The target is BAF nuclear assembly factor 1, from Osteoglossocephalai.

Target sequence: MSSTSQKHKDFVAEPMGEKKVTALAGIGDALGKRLEDKGFDKAYVVLGQFLVLKKDEELFRDWLKDTCSANSKQQGDCYGCLREWCDSFL

Starting nanobody, numbered sequentially along its chain: EVQLVESGGGQVETGGSLRLSCQASGSDFSRFFMAWFRQRPGKEREFVATITPVGSTTTYGSSVKGRFTISRDNAKSTVYLQMNSLKPEDTAVYYCYAVDLAVASWGQGTQVTVSS

All structures here are computed, and every change in binding is a prediction rather than a measurement.

Does p.Phe33Leu strengthen the nanobody's binding to the target? No, predicted binding gets much weaker. The binder's Phe33, in CDR1, lies against a helical patch formed by the target's Val45, Gly48, Gln49 and Val52. With leucine, the model cannot place the binder reliably. Glycine leaves an open spot on a helix, which a flat ring probably covers better than a branched side chain.

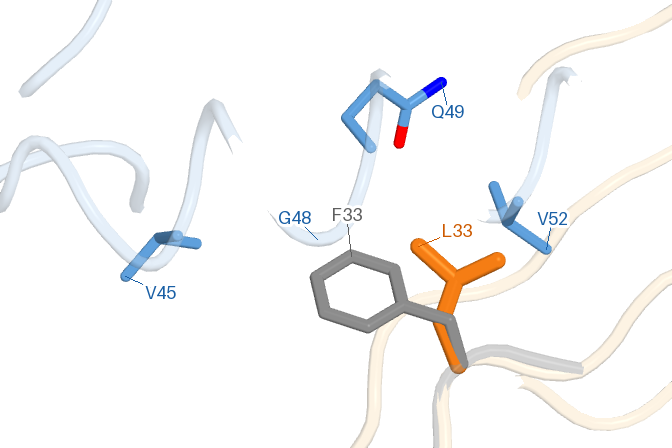
The p.Phe33Leu variant is laid onto the earlier pose near target Val45, Gly48, Gln49 and Val52, with the old side chain gray, the new one orange and target residues blue. In every panel, a dashed line is a polar contact in that particular model; the text goes by what most predictions agree on, which may be fewer bonds.

Is p.Phe33Ser/p.Thr57Tyr/p.Asp100Met/p.Leu101Trp a good idea or a bad idea for binding? A bad idea; predicted binding drops sharply. No dependable pose emerges. Besides removing the Phe33 ring, this candidate puts bulky residues where CDR2's Thr57 hydrogen-bonds to the backbone of target Lys38 and CDR3's Leu101 meets target Leu47. It also replaces Asp100, which grazes target Leu51. Losing the ring could be enough, but the effects cannot be separated.

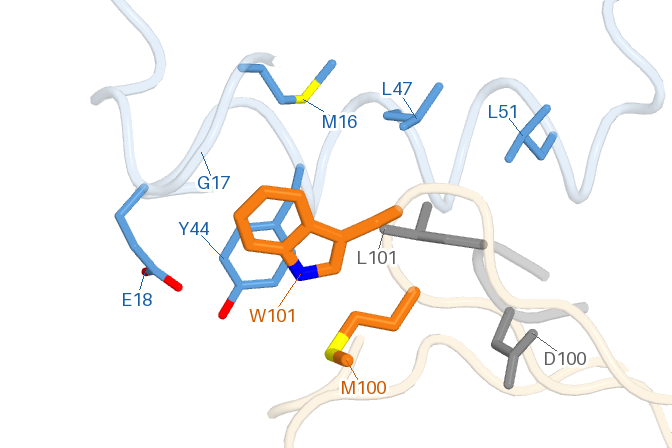
The substitutions p.Leu101Trp and p.Asp100Met appear with target Met16, Gly17, Glu18, Tyr44, Leu47 and Leu51.

Does p.Phe33Met/p.Ser56Asp/p.Thr59Val/p.Tyr97Leu cost anything in binding? Yes, the predicted loss is large, and the binder's placement becomes uncertain. In the working design, CDR2's Ser56 brushes target Lys38, its Thr59 rests on target Trp63, and CDR3's Tyr97 lies against target Val52 and Lys54. Flexible methionine may be a poor stand-in for the Phe33 ring, though any of the substitutions could contribute.

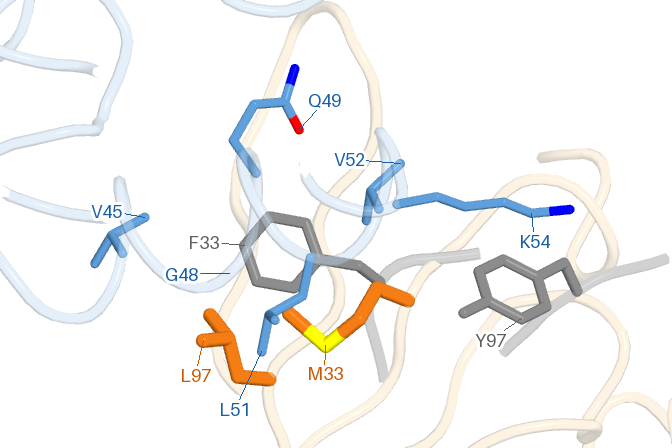
Target Val45, Gly48, Gln49, Leu51, Val52 and Lys54 are drawn around p.Phe33Met and p.Tyr97Leu.

How does p.Arg31Val/p.Thr57Ala/p.Val99Arg/p.Leu101Val rate as a modification? Beneficial, the prediction says, and this candidate becomes the working design. In CDR3, Arg99 keeps valine's contacts with target Leu51 and Val52, plausibly through its hydrocarbon stem, while Val101 meets target Leu90 instead of Leu47. Ala57 gives up the hydrogen bond to target Lys38 but stays against Phe40, and the binder's Thr59 gains a hydrogen bond to target Gln49. CDR1 position 31 makes no lasting contact either way. No single substitution can take the credit.

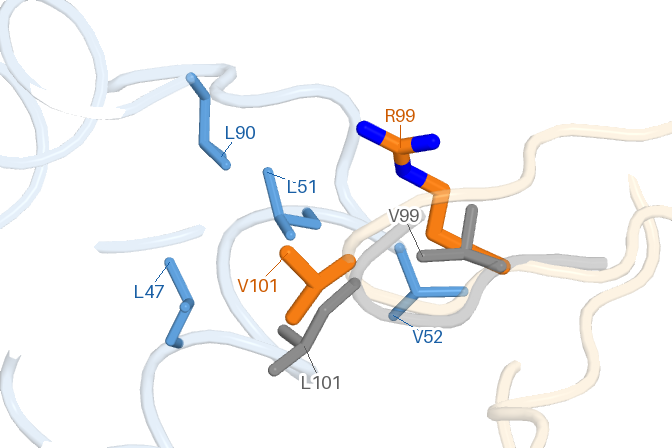
The substitutions p.Leu101Val and p.Val99Arg are shown beside target Leu47, Leu51, Val52 and Leu90.

Good or bad for binding: p.Ser56Gly/p.Ala104Glu? Good, by prediction, and both substitutions are carried forward. Gly56 drops serine's faint contact with target Lys38 and Gly39. In CDR3, Glu104 forms a salt bridge with target Lys54, where alanine had no stable contact, while the binder's framework Trp106 loses touch with that lysine. The charge pair is a tempting explanation, but glycine's greater backbone freedom could matter instead.

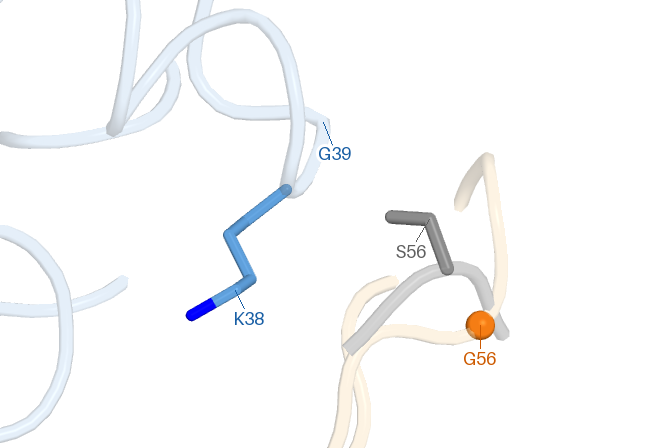
A close-up shows p.Ser56Gly with target Lys38 and Gly39.

Does p.Thr59Phe improve binding, or is it a liability? It improves predicted binding and joins the working design. Threonine's hydrogen bond to target Gln49 disappears, but the new CDR2 ring keeps the contact with target Trp63 and extends to Leu53 and Asp62. The binder's Trp106 also returns to target Lys54. A broad ring against these helical residues, especially the leucine and tryptophan, seems worth more than the lost polar bond.

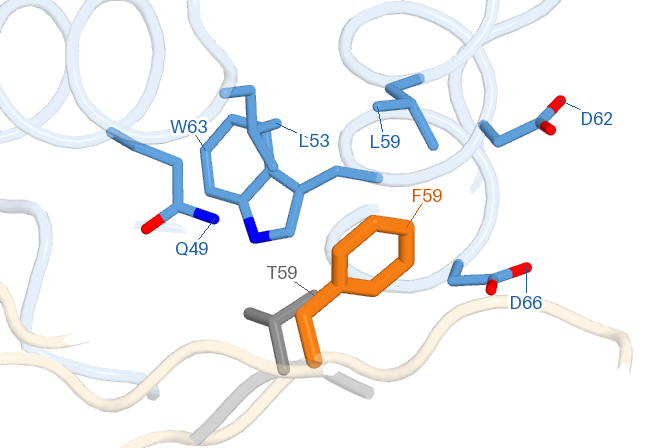
Target Gln49, Leu53, Leu59, Asp62, Trp63 and Asp66 surround p.Thr59Phe.

Does p.Phe59Leu strengthen binding? No, the modelled binding gets weaker, so Phe59 stays. Leucine still meets target Leu53 and Trp63 but no longer reaches Asp62. Hydrophobicity alone is apparently insufficient here: the ring's length and flat face probably fit the site better.

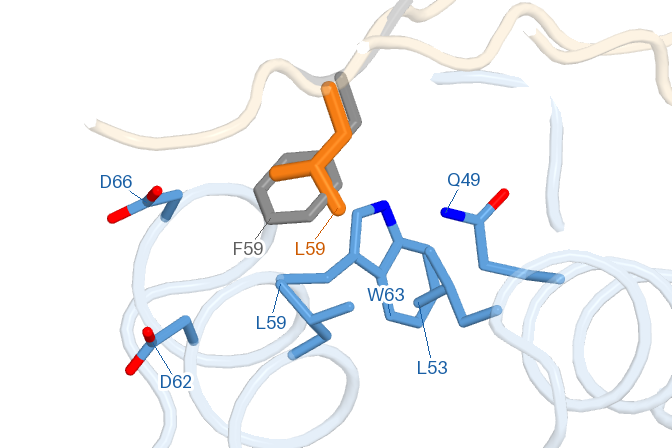
The substitution p.Phe59Leu is shown among target Gln49, Leu53, Leu59, Asp62, Trp63 and Asp66.

What about p.Phe33Ile/p.Thr50Ile/p.Thr52Ser/p.Phe59Leu: good idea or bad? Bad; predicted affinity falls a long way, and the model settles on no trustworthy complex. The rings at binder positions 33 and 59 vanish together. CDR2's Thr50 and Thr52, which touch target Val52 and Phe40 respectively, change too. The missing rings are the likeliest cause, since replacing either has already hurt.

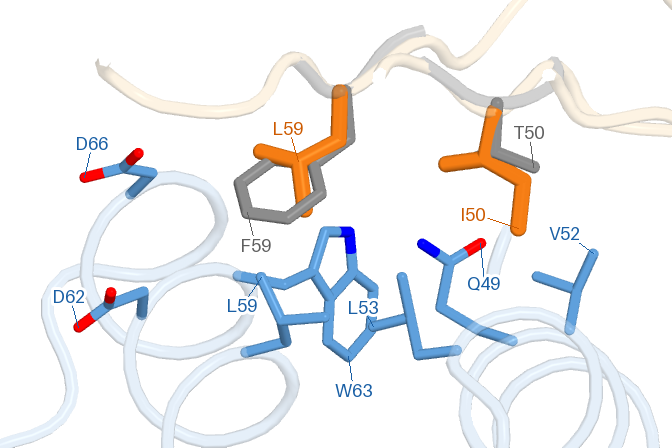
The variant is laid onto the earlier pose, showing p.Phe59Leu and p.Thr50Ile near target Gln49, Val52, Leu53 and Trp63.

Is there a binding cost to p.Ala57Thr/p.Phe59Thr/p.Arg99Val/p.Val101Pro? Yes, a heavy one is predicted. Thr57 regains its hydrogen bond to the backbone of target Lys38, and Thr59 bonds to target Gln49 and Trp63, but the ring's contacts with Leu53 and Asp62 are gone. Val99 touches the same target residues as arginine, and Pro101, like valine in the working design, only skims target Leu47, Leu51 and Leu90. The added hydrogen bonds do not make up for undoing much of the earlier progress.

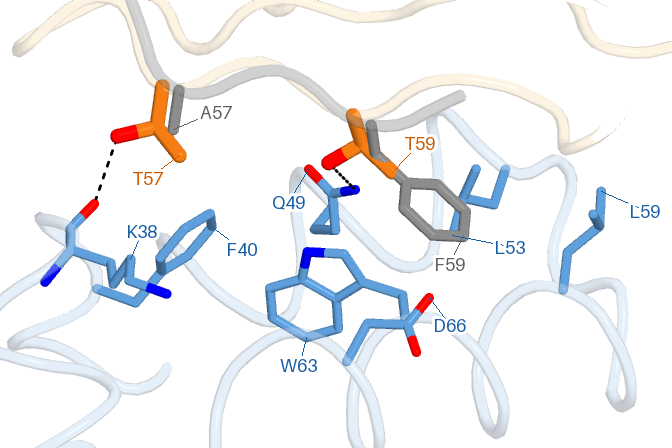
The substitutions p.Phe59Thr and p.Ala57Thr appear with target residues including Lys38, Phe40, Gln49, Leu53 and Trp63.

How should p.Thr50Ser/p.Tyr97Leu be rated for binding? Neutral, most likely; the prediction hardly moves, and the working design is unchanged. Ser50 trades packing against target Val52 for a hydrogen bond to Gln49, while Leu97 only grazes target Val52 and Lys54. Either both substitutions are mild or one offsets the other. In this combination, at least, the tyrosine ring is dispensable.

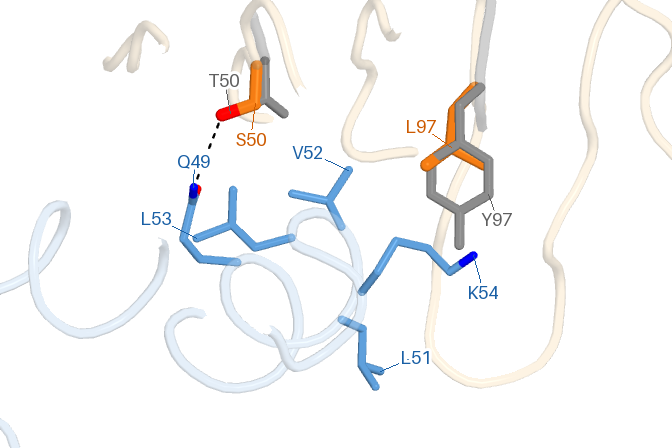
Target Gln49, Leu51, Val52, Leu53 and Lys54 are drawn beside p.Thr50Ser and p.Tyr97Leu.

Is p.Phe33Thr good or bad for binding? Bad, according to the model. Threonine holds on to target Val52 but loses Val45, Gly48 and Gln49, and the binder's Trp106 parts from target Lys54. This short, partly polar side chain seems unable to span the helix face that phenylalanine covers.

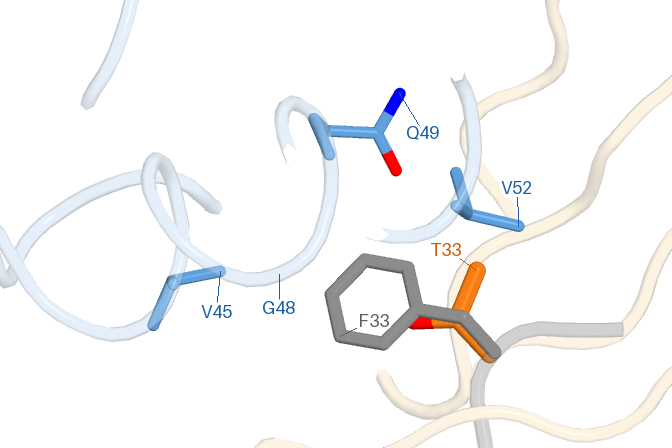
A close-up shows p.Phe33Thr with target Val45, Gly48, Gln49 and Val52.

Would p.Phe59Ile/p.Arg99Asn improve binding or be a liability? It is a serious predicted liability, leaving no reliable bound arrangement. Isoleucine lacks the flat ring that lies against target Leu53, Asp62 and Trp63, and asparagine offers little nonpolar surface to target Leu51 and Val52. Both changes plausibly contribute, in unknown shares.

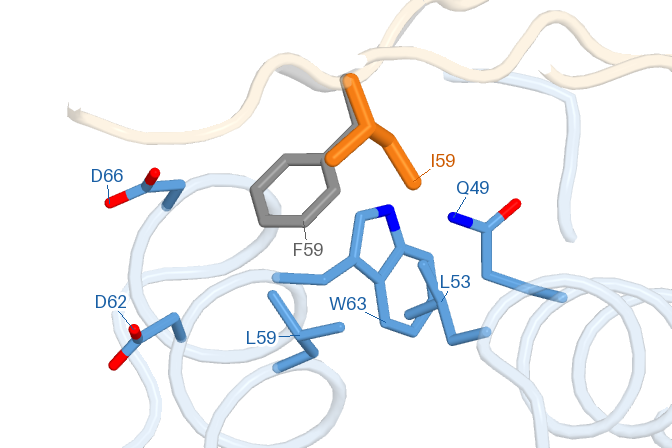
With the variant laid onto the earlier pose, p.Phe59Ile appears near target Gln49, Leu53, Leu59, Asp62, Trp63 and Asp66.

Does p.Ala35Pro/p.Phe59Asn/p.Tyr97Leu/p.Glu104Arg make binding stronger? No, it is predicted to be far weaker, and the pose is unresolved. Proline may strain the backbone where CDR1's Ala35 lightly touches target Val52. The candidate also discards the Phe59 ring, shrinks Tyr97 and reverses the charge facing target Lys54. Of these, only losing the ring has proved costly by itself.

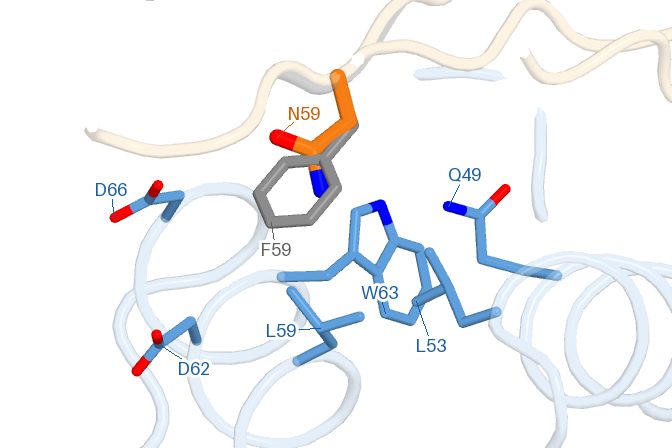
The p.Phe59Asn substitution is shown near target Leu53, Asp62, Trp63 and their neighbors, with the variant laid onto the earlier pose.

Good idea or bad idea for binding: p.Phe33Ile/p.Arg99Met? A bad idea; computed binding drops steeply. Ile33 keeps target Gly48 and Val52 but misses Val45 and Gln49, while Met99 preserves arginine's contacts. Elsewhere, the binder's Thr50 leaves target Val52 and its Ala57 leaves target Phe40, although Phe59 gains target Asp66 and Tyr97 hydrogen-bonds to target Lys54. The binder appears to sit differently, perhaps because the ring at position 33 helps seat it.

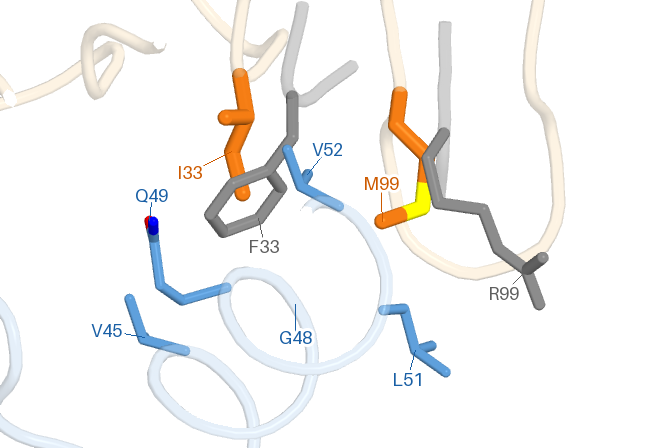
The substitutions p.Phe33Ile and p.Arg99Met appear with target Val45, Gly48, Gln49, Leu51 and Val52.

Does p.Glu104Lys cost any binding? No real cost; predicted binding holds, and with no gain either, Glu104 stays. The salt bridge to target Lys54 disappears, and the new lysine finds no lasting partner. That bridge therefore seems to contribute little, as is common for charge pairs exposed to water. This also casts doubt on it as the source of the gain from p.Ser56Gly/p.Ala104Glu.

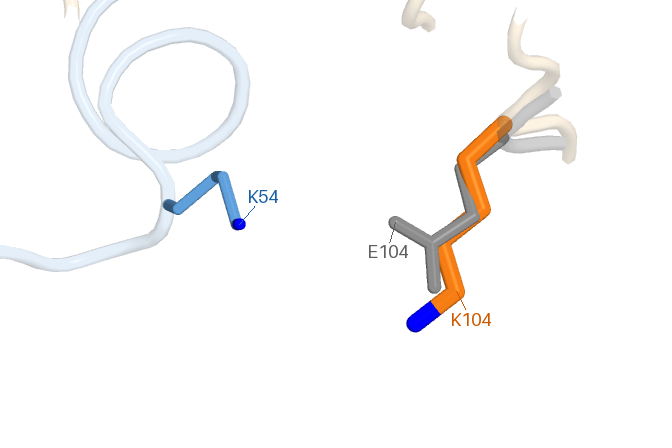
The substitution p.Glu104Lys is drawn with target Lys54.

How does p.Phe33Met/p.Ala35Ser/p.Tyr97His/p.Asp100Asn rate for binding? Very harmful, by prediction, and no convincing pose is found. Binder positions 35 and 100 have had only marginal contact, with target Val52 and Leu51 respectively, while histidine puts a smaller ring where Tyr97 meets target Val52 and Lys54. Losing Phe33 is again the leading suspect, though it is not isolated here.

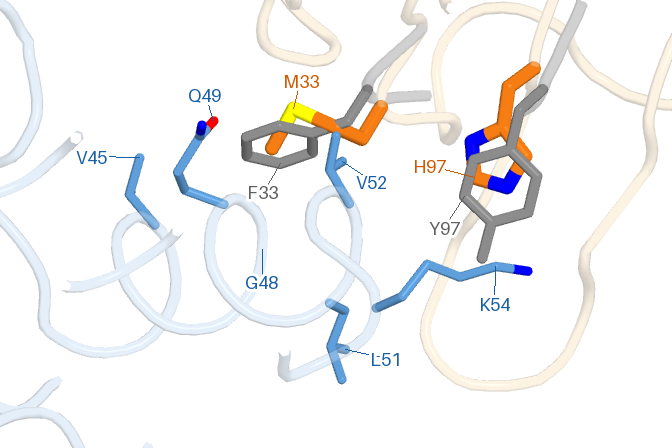
Target Val45, Gly48, Gln49, Leu51, Val52 and Lys54 are shown around p.Phe33Met and p.Tyr97His.

Good or bad on the current working design: p.Phe33Leu? Bad, though the predicted loss is milder than on the starting nanobody. This time leucine has a defined position against target Gly48, Gln49 and Val52, but falls short of Val45. The binder's Val101 picks up target Leu47, while its Trp106 loses target Lys54. The improved interface may hold the binder in place, yet the ring still seems the better fit.

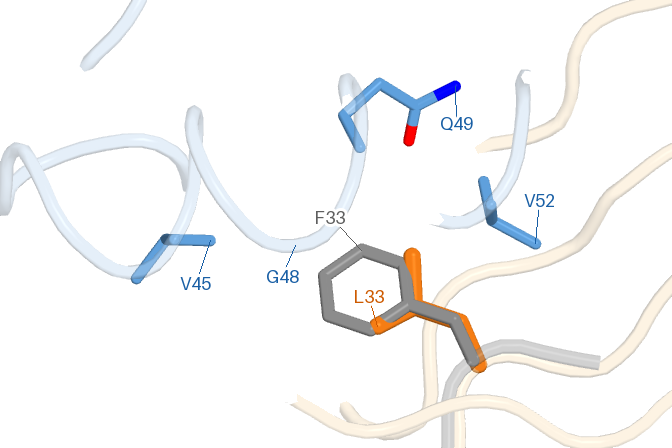
A close-up places p.Phe33Leu beside target Val45, Gly48, Gln49 and Val52.

Is p.Phe59Leu/p.Arg99Lys an improvement or a liability? A major liability in the model. Leu59 again loses target Asp62, while Lys99 touches target Leu51 and Val52 just as arginine does. The drop is larger than with p.Phe59Leu alone, suggesting that arginine supplies something beyond positive charge and a long stem. The contacts do not reveal what.

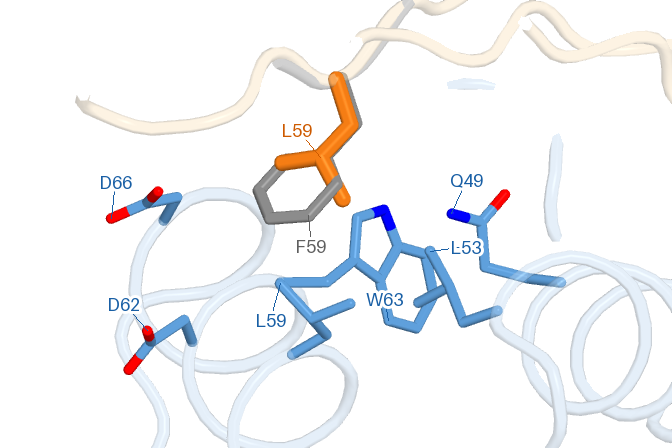
The substitution p.Phe59Leu appears with target Gln49, Leu53, Leu59, Asp62, Trp63 and Asp66.

Does p.Tyr97Pro strengthen binding? No, predicted binding weakens. Proline keeps neither of tyrosine's contacts, with target Val52 or Lys54. Since leucine is tolerated here alongside Ser50 despite little contact, lost packing may be only part of the cause. Proline could also distort the backbone at the base of CDR3.

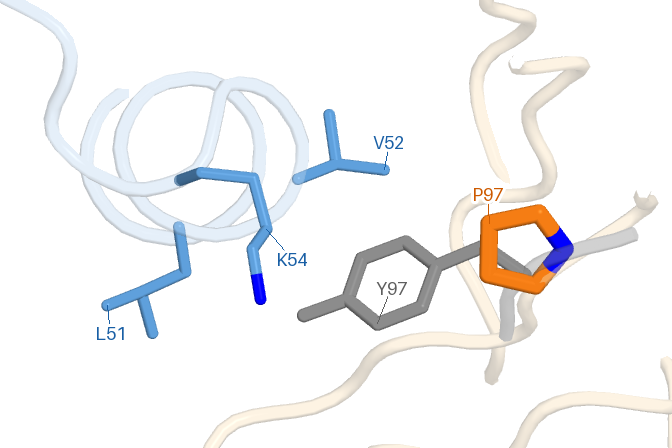
Target Leu51, Val52 and Lys54 are drawn beside p.Tyr97Pro.

The best design overall carries p.Arg31Val/p.Ser56Gly/p.Thr57Ala/p.Thr59Phe/p.Val99Arg/p.Leu101Val/p.Ala104Glu. It is predicted to bind far better than the starting nanobody, and its interface is modelled with confidence.

Final sequence: EVQLVESGGGQVETGGSLRLSCQASGSDFSVFFMAWFRQRPGKEREFVATITPVGGATFYGSSVKGRFTISRDNAKSTVYLQMNSLKPEDTAVYYCYARDVAVESWGQGTQVTVSS

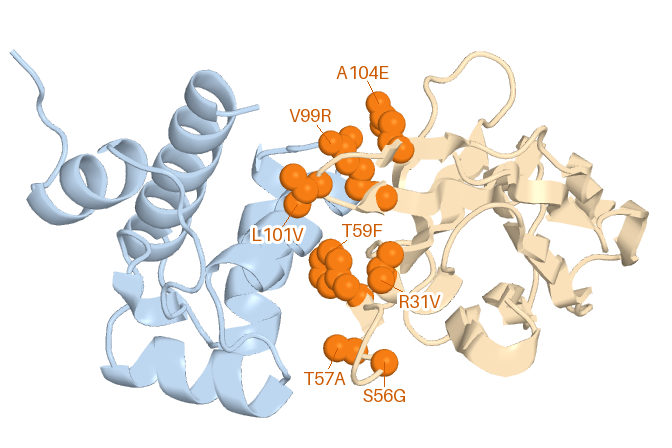
The whole final complex shows the target in pale blue and the binder in pale orange, with side chains that differ from the start as orange spheres.

For this target, the predictions favor two flat aromatic side chains on the binder: Phe33 across target Val45, Gly48, Gln49 and Val52, and Phe59 against target Leu53, Asp62 and Trp63. They also favor arginine at binder position 99, over target Leu51 and Val52, although that evidence comes from combined substitutions.

Around these, the binder's Thr50 and Tyr97 help cover target Val52, and its small Thr52 and Ala57 meet target Phe40. Framework Phe47 lies against target Leu53 and Leu59, and framework Phe37 and Trp106 against target Lys54; these framework residues are never varied, so their importance is untested. Binder position 104 accepts either charge, and positions 50 and 97 tolerate serine and leucine together.

The predictions argue against smaller aliphatic or polar residues at binder positions 33 and 59, against proline at 97, and against giving up broad ring packing for extra hydrogen bonds.